The starting design is an 87-residue minibinder that rests its second and third helices against a GTP-binding protein from the Terrabacteria group.

Target sequence: SMQYTFTTAIDRQLFYQFIMRLPDSVLRLKGFVTFRDLPEVTYEFQYAMGLPEYGIIDKEVPLTIVIIGESLDTNRLRNQLDMIQFT

Starting binder sequence: MSKDERLAEILAELLRENLPDIDHERIARRVARFLLFYRGTGGKLETEQDYRNFVMDQMEVFGIDEETGEKAVSLVIEAFRRFDAEQ

This is the structural model for those sequences.
Amino acid sequence: SMQYTFTTAIDRQLFYQFIMRLPDSVLRLKGFVTFRDLPEVTYEFQYAMGLPEYGIIDKEVPLTIVIIGESLDTNRLRNQLDMIQFT
Amino acid sequence: MSKDERLAEILAELLRENLPDIDHERIARRVARFLLFYRGTGGKLETEQDYRNFVMDQMEVFGIDEETGEKAVSLVIEAFRRFDAEQ
């Protein structure tokens, strides 16, 4: 598995594109994100079996996602997440 | 039946009737879940172009050609119209 923490709110479209194109090696993703166009809301995001789910939380939490899978290309995934982080 | 299951059901019927050569059930379920996720997290799905952008990205993931994808755009819009009318 791997873990990644966003330092700020991120672009909604870039995150959606990242999730939609996750490779088959990713079995599950879970974590918390905040979007730039709605920074007052923190989403609890989950992905399993090719399908996303979400909830809204009222707590202040680290914007950390955990990616769980088999034979993950963690360098590639980190590079993709870095692009979301710094775009 | 959950909202994403209902939208998927409507879309699967439209796909089966109009595009018989694609995997109706799997495509409908994934498209419905991602669209409701996108809209539920604040994404805008108001214009035909909004739907086209989403649907064509999804069809690319399924390996569906552009011509078939354009037909699917119209069916997704109709599925959403029917779904929203039921709410």
């Amino acid at each position: 598995s791997m873990q990644y923490t966003f330092t700020t709110a991120i672009d909604r479209q870039l995150f959606y594109q990242f999730i939609m194109r996750l490779p088959d090696s990713v079995l599950r993703l879970k974590g918390f994100v905040t979007f730039r166009d709605l920074p007052e809301v923190t989403y609890e995001f989950q992905y399993a079996m090719g399908l996303p789910e979400y909830g809204i939380i009222d707590k202040e939490v680290p914007l950390t996602i955990v990616i769980i899978g088999e034979s993950l290309d963690t360098n590639r995934l980190r590079n993709q997440l870095d692009m979301i982080q710094f775009t | 039946m959950s909202k994403d299951e209902r939208l998927a059901e409507i879309l699967a019927e439209l796909l089966r009737e109009n595009l018989p050569d694609i995997d109706h059930e799997r495509i409908a379920r994934r498209v419905a879940r991602f669209l409701l996720f996108y809209r539920g997290t604040g994404g805008k799905l108001e214009t035909e172009q909004d739907y086209r952008n989403f649907v064509m990205d999804q069809m690319e993931v399924f390996g569906i050609d552009e011509e078939t994808g354009e037909k699917a755009v119209s069916l997704v819009i109709e599925a959403f119209r029917r779904f929203d009318a039921e709410q």

On the binder's second helix, Phe34 sits among the target's Tyr16, Ile19, Met20 and Pro52, while Arg33, Phe37 and Thr41 meet the target's strands. On its third helix, Asp57 and Glu60 form salt bridges with target Arg21. All structures and effects described here are computed predictions, unverified by experiment. Each round makes one binder mutation in the current lead, the best design so far, and is compared with that lead.

What does p.Gln58Glu do to a third-helix residue that packs against target Met20?

Prediction: The modelled interaction gets weaker, and the variant has no reliable pose. Glutamate is close to glutamine in shape, so its negative charge may be unwelcome beside the nonpolar methionine.

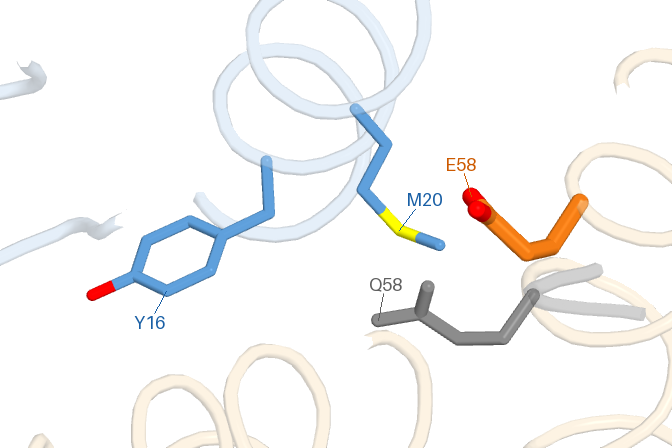
The p.Gln58Glu mutation near target Tyr16 and Met20, with the old side chain gray, the new one orange and target residues blue. Dashes in these pictures mark polar contacts in a single prediction; the discussion ignores those that don't recur across predictions.

Binder Phe34 touches target Tyr16, Ile19, Met20 and Pro52. How does p.Phe34Met fare?

Prediction: Predicted affinity decreases, and the binder's placement becomes uncertain. Methionine is hydrophobic too, but a flexible chain probably fills this site less well than a flat ring.

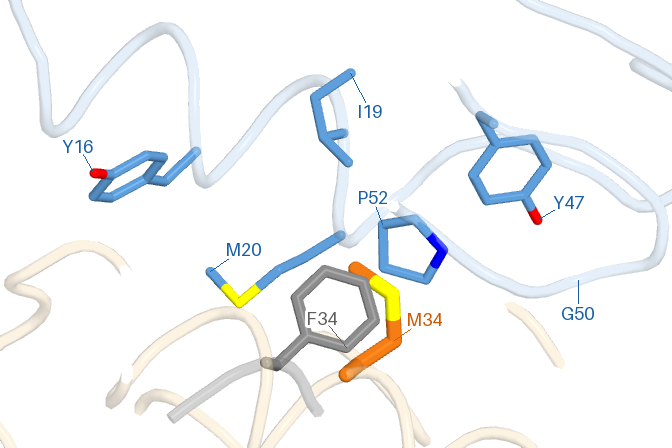
The p.Phe34Met mutation among target Tyr16, Ile19, Met20 and Pro52.

What follows when p.Asp57Trp replaces a residue that lies on target Met20 and pairs with target Arg21?

Prediction: The variant is predicted to bind worse, with no dependable pose. Tryptophan cannot form the salt bridge, and its large, rigid rings may be hard to accommodate here.

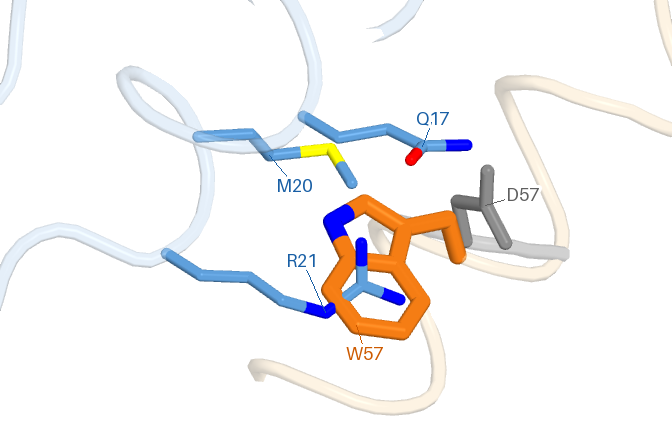
The p.Asp57Trp variant laid onto the earlier pose, with target Gln17, Met20 and Arg21.

Binder Gly42, in a loop, only grazes target Arg12. What comes of p.Gly42Glu?

Prediction: Predicted affinity is essentially unchanged, and the starting design remains the lead. The glutamate rests against target Leu38 without pairing with Arg12, and binder Asp57 gains a hydrogen bond to target Gln17. This position seems peripheral.

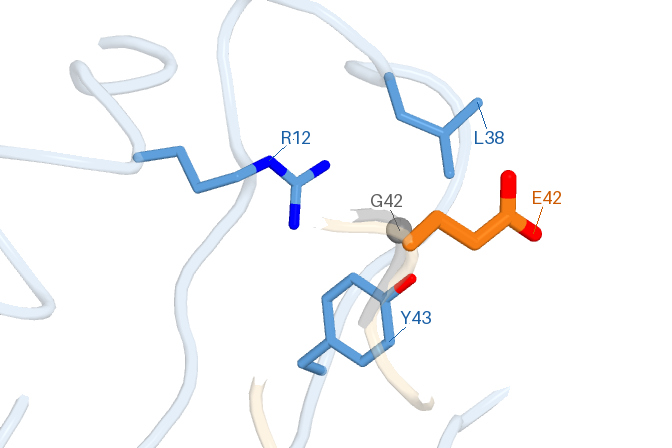
The p.Gly42Glu mutation near target Arg12, Leu38 and Tyr43.

How does p.Phe34Asn affect the site formed by target Tyr16, Ile19, Met20 and Pro52?

Prediction: The modelled interaction weakens, and no clear pose emerges. A small, polar amide is probably a poor match for these largely hydrophobic neighbours.

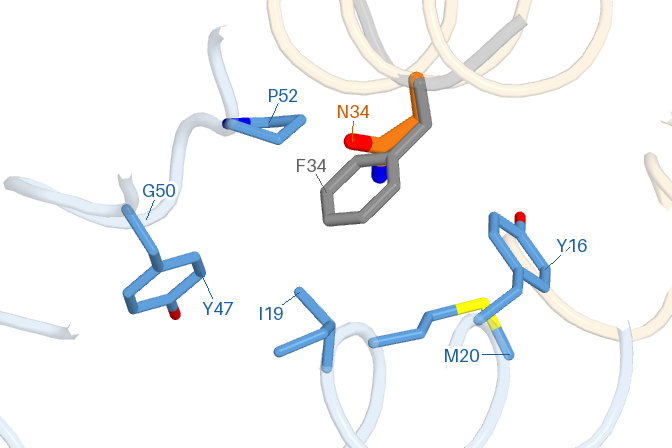
The p.Phe34Asn variant laid onto the earlier pose, with target Tyr16, Ile19, Met20 and Pro52.

And p.Phe34Leu, which swaps the ring against those same target residues for a branched hydrocarbon?

Prediction: Predicted affinity decreases sharply, again without a trustworthy pose. Hydrophobicity alone appears insufficient, which suggests that the ring's size and shape matter.

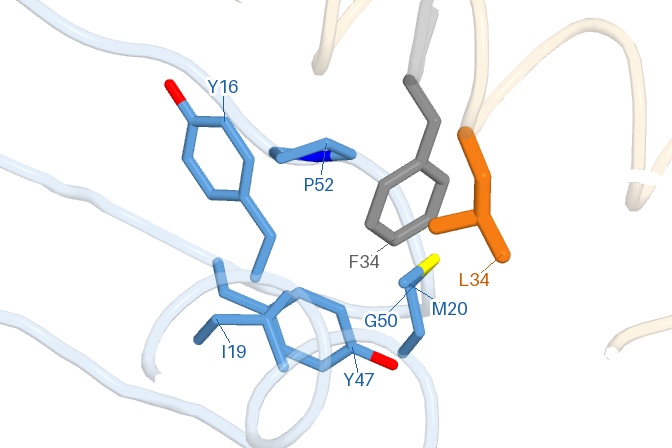
The p.Phe34Leu mutation among target Tyr16, Ile19, Met20 and Pro52.

Binder Val61, on the third helix, just brushes target Met20 and Arg21. What is the effect of p.Val61Tyr?

Prediction: The modelled interaction gets stronger, and this variant becomes the current lead. The tyrosine makes only light contact with target Met20, Asp24 and Gly50. However, binder Arg29 now packs on target Leu51, and binder Arg30 hydrogen-bonds to target Tyr47 and the Gly50 backbone. Binder Gly40, Phe54 and Gln58 lose their contacts with target Tyr54, Tyr16 and Met20, respectively. The benefit may be indirect, with the larger side chain changing how the binder sits.

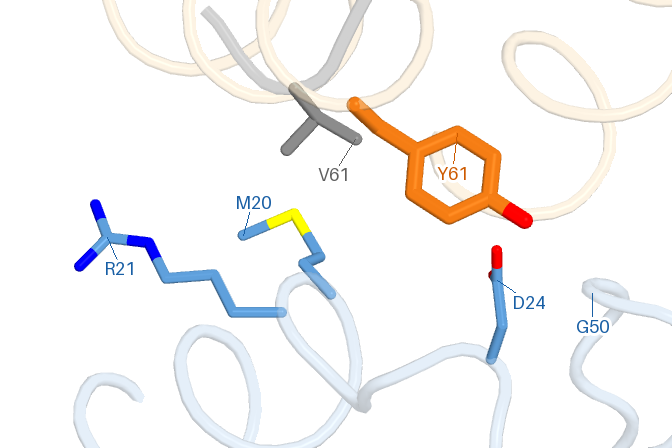
The p.Val61Tyr mutation near target Met20, Arg21, Asp24 and Gly50.

In this lead, binder Phe34 meets target Ile19, Met20, Tyr47 and Pro52. What does the added hydroxyl of p.Phe34Tyr do?

Prediction: The design is predicted to bind much worse. The ring still meets target Ile19, Met20 and Pro52, but leaves Tyr47. Some contacts form elsewhere, while those just gained by binder Arg29 and Arg30 disappear. The site may have little room for a polar tip on the ring.

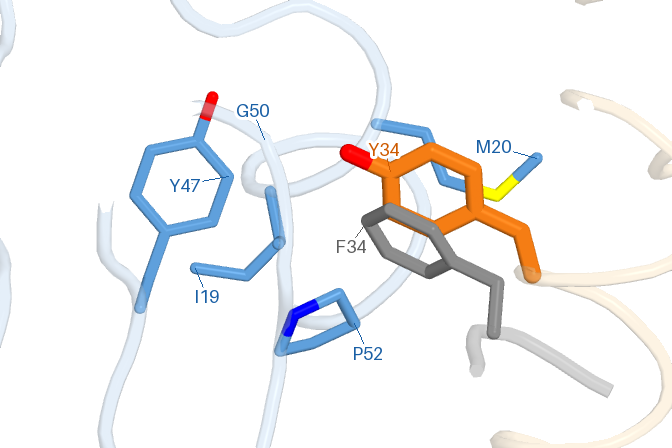
The p.Phe34Tyr mutation among target Ile19, Met20, Tyr47 and Pro52.

What happens when p.Phe34Glu puts an acid where the ring meets target Ile19, Met20, Tyr47 and Pro52?

Prediction: The modelled interaction gets far weaker, and the pose is unresolved. Burying a charge among these residues is likely costly, on top of losing the ring.

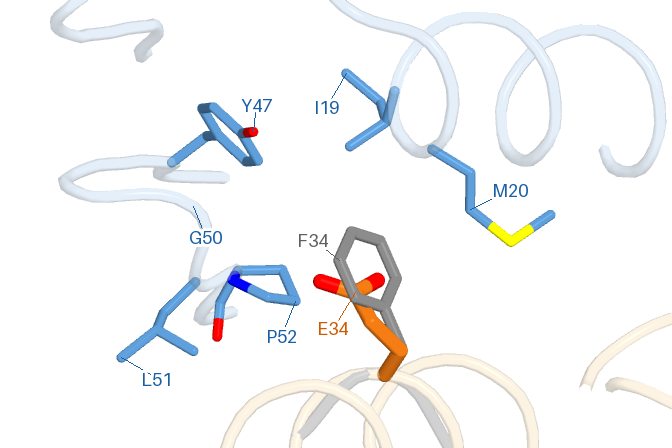
The p.Phe34Glu variant laid onto the earlier pose, with target Ile19, Met20, Tyr47 and Pro52.

Binder Phe54, on the third helix, leans on target Met20. How does p.Phe54Asn compare?

Prediction: Predicted affinity decreases. The asparagine keeps no consistent contact with the target, probably because it is too short and polar to cover the methionine.

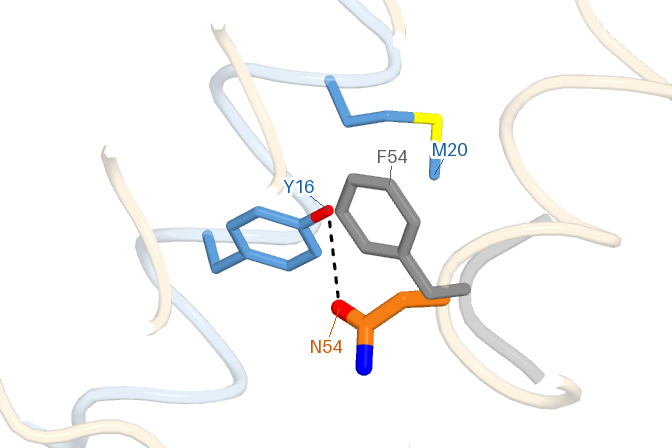
The p.Phe54Asn mutation near target Tyr16 and Met20.

Binder Arg33 lies along target Leu51 and Pro52 and hydrogen-bonds to the Pro52 backbone. What does p.Arg33Leu change?

Prediction: There is a large decrease in predicted affinity. Leucine packs against both target residues but cannot make the hydrogen bond. Packing alone seems a poor substitute for arginine's long, charged side chain.

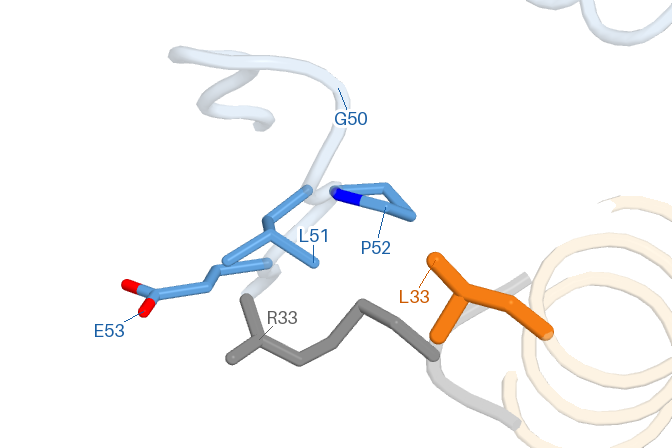
The p.Arg33Leu mutation beside target Leu51, Pro52 and Glu53.

What about p.Tyr38Gln, at a residue that hydrogen-bonds to target Gln13 and meets target Tyr16 through packing and a backbone hydrogen bond?

Prediction: This variant is predicted to bind worse. Glutamine keeps the Tyr16 packing but neither hydrogen bond, and binder Phe34 loses touch with target Tyr47. The broad ring may help seat the binder against the target's helix.

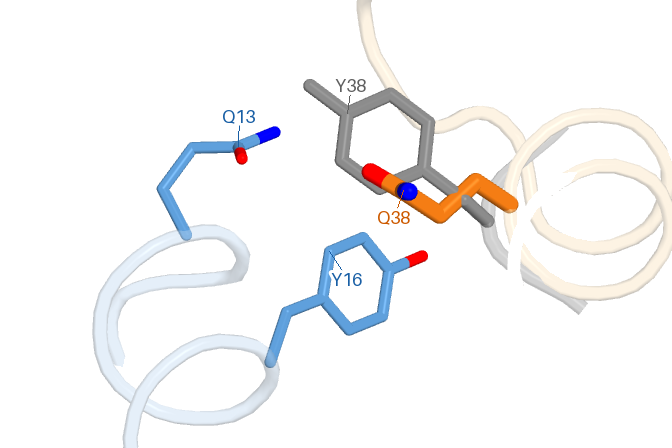
The p.Tyr38Gln mutation beside target Gln13 and Tyr16.

Binder Asp57 forms a salt bridge with target Arg21. How does the design respond to p.Asp57Leu?

Prediction: Predicted affinity increases greatly, making this the current lead. Leucine packs against target Gln17, Met20 and Arg21. Binder Tyr38 and Thr41 gain contacts with target Arg12, and binder Phe54 reaches target Gln13. Meanwhile, binder Tyr38 loses its hydrogen bond to Gln13, and binder Phe37 leaves target Tyr16 and Phe45. A compact hydrophobic side chain probably suits the nonpolar parts of its neighbours better than either the acid or the bulky tryptophan.

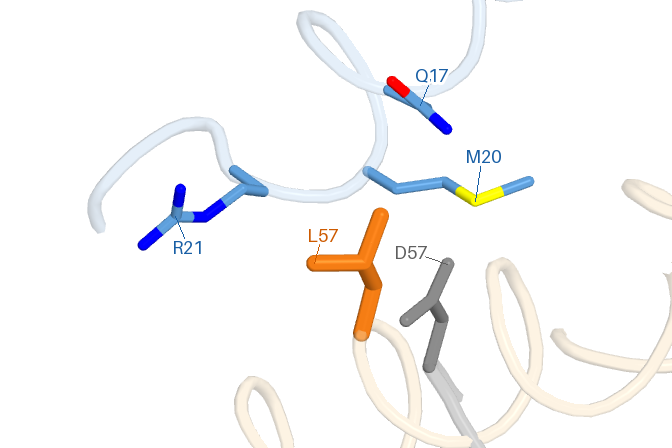
The p.Asp57Leu mutation beside target Gln17, Met20 and Arg21.

Binder Arg33 now forms a salt bridge with target Glu53, besides packing on target Pro52 and bonding to its backbone. What results from p.Arg33His?

Prediction: The modelled interaction becomes much weaker. Histidine packs on target Leu51 and Pro52, keeps the backbone bond and hydrogen-bonds to Glu53. Despite some gains elsewhere, binder Arg29 loses target Leu51, and binder Arg30 and Phe34 lose target Tyr47. Together with the leucine result, this suggests that arginine's reach and charge matter beyond the hydrogen bond.

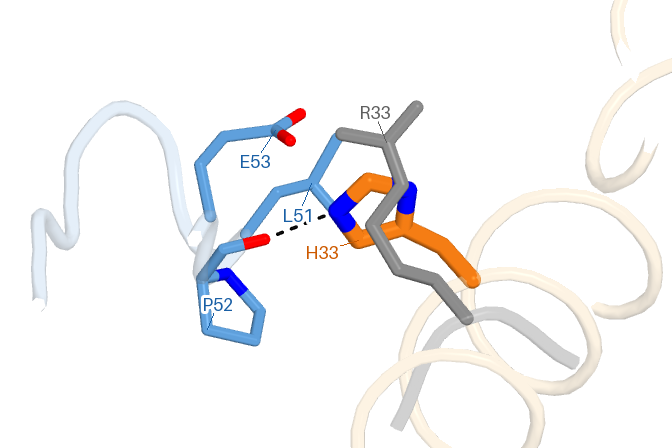
The p.Arg33His mutation beside target Leu51, Pro52 and Glu53.

In the current lead, binder Gln58 rests on target Met20. How does p.Gln58Leu turn out?

Prediction: The binder is predicted to bind far worse and has no convincing pose. The contacts do not explain why a nonpolar residue fares badly here. Since glutamate also lowered predicted affinity, the neutral amide itself may matter.

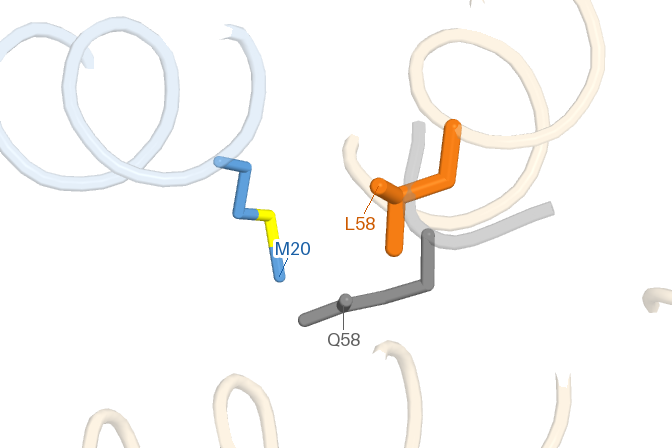
The p.Gln58Leu mutation beside target Met20.

Binder Tyr61 skims target Met20, Leu22, Asp24, Tyr47 and Gly50. What does p.Tyr61Asp bring?

Prediction: Predicted affinity decreases steeply. Aspartate forms a salt bridge with target Arg21, and binder Phe37 regains target Tyr16 and Phe45. However, the contacts of binder Arg29 and Arg30 that arrived with the tyrosine vanish, supporting the idea that the ring helps position the binder.

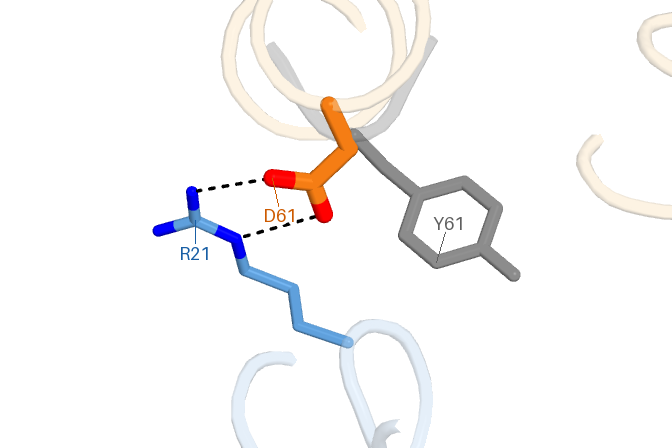
The p.Tyr61Asp mutation beside target Arg21, with the old binder laid onto the new pose.

Binder Phe37 lies against target Pro52, Glu53 and Tyr54. What is the effect of p.Phe37Ser?

Prediction: The modelled interaction gets much stronger, and the variant takes over as the current lead. Serine hydrogen-bonds to target Tyr16 through both its side chain and its backbone, and packs against target Tyr16 and Tyr54. A small polar residue probably makes room for Tyr16 while giving it a bonding partner.

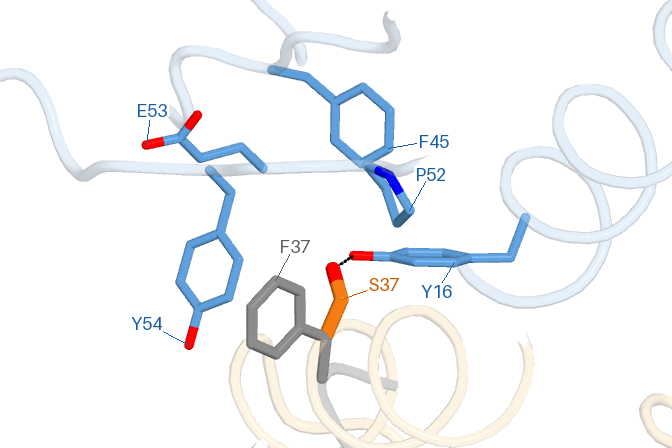
The p.Phe37Ser mutation among target Tyr16, Pro52, Glu53 and Tyr54.

Binder Gln58 still touches target Met20. How does p.Gln58Glu behave in this lead?

Prediction: As before, predicted affinity decreases. Glutamate stays on Met20, and binder Ser37 and Asn53 gain contacts with target Pro52 and Gln13, respectively. But binder Arg29 loses target Leu51, and binder Arg30 loses target Tyr47 and Gly50. The added charge may shift the binder away from these partners.

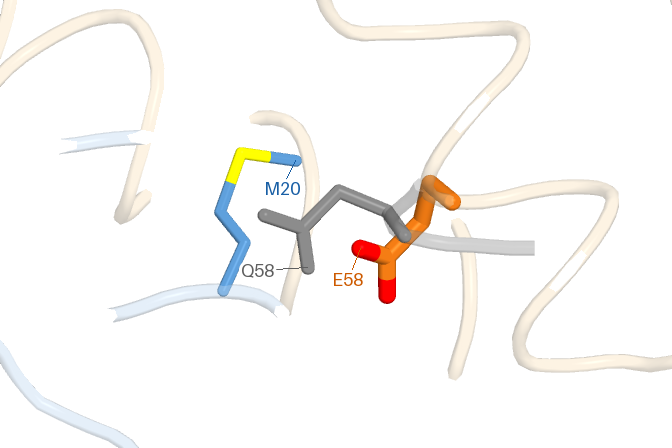
The p.Gln58Glu mutation beside target Met20.

What does p.Phe34Leu do in this lead, where the ring contacts target Ile19, Met20, Tyr47 and Pro52?

Prediction: The design is predicted to bind worse. Leucine reaches only Met20 and Pro52. Binder Tyr61 gains a hydrogen bond to target Asp24, but binder Thr41 loses one to target Arg12, and the salt bridge from binder Glu60 to target Arg21 breaks. The smaller side chain appears to underfill the site.

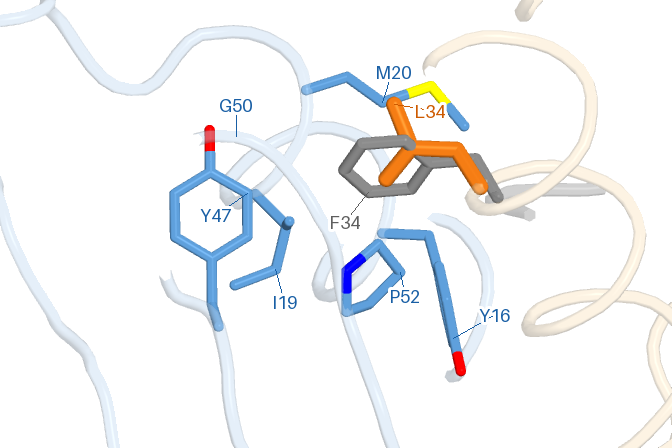
The p.Phe34Leu mutation among target Ile19, Met20, Tyr47 and Pro52.

The best design overall carries p.Phe37Ser/p.Asp57Leu/p.Val61Tyr. It is predicted to bind far better than the starting design, and its interface is modelled with confidence.

Final binder sequence: MSKDERLAEILAELLRENLPDIDHERIARRVARFLLSYRGTGGKLETEQDYRNFVMLQMEYFGIDEETGEKAVSLVIEAFRRFDAEQ

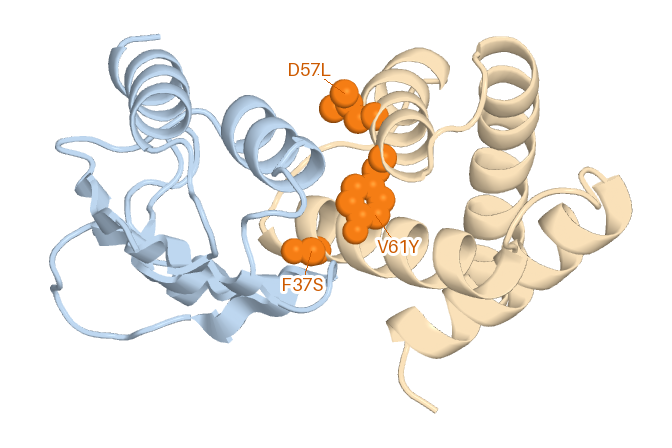
The final complex, with the target pale blue, the binder pale orange and the side chains that differ from the start as orange spheres.

For this target, the predictions favor hydrophobic cover around its Met20. Binder position 34 is best served by phenylalanine, which fits among target Ile19, Met20, Tyr47 and Pro52. Phenylalanine at binder position 54 and leucine at 57 extend that cover along the target's helix, with neutral glutamine preferred at 58. Tyrosine at 61 appears to help indirectly, by supporting the contacts of binder Arg29 and Arg30.

Around this patch, the predictions favor arginine at binder position 33 along target Leu51 and Pro52, a small hydrogen-bonding serine at 37 facing target Tyr16, and tyrosine at 38 against target Arg12, Gln13 and Tyr16. Binder Thr41 and Glu60 supply polar links to target Arg12 and Arg21, respectively, though neither was varied.

The predictions argue against non-aromatic or hydroxyl-bearing replacements at binder position 34, shorter side chains at 33, amides in place of the rings at 38 and 54, tryptophan at 57, and glutamate or leucine at 58. They also discourage aspartate at 57 or 61, where leucine and tyrosine, respectively, are expected to bind much better than an acid paired with target Arg21.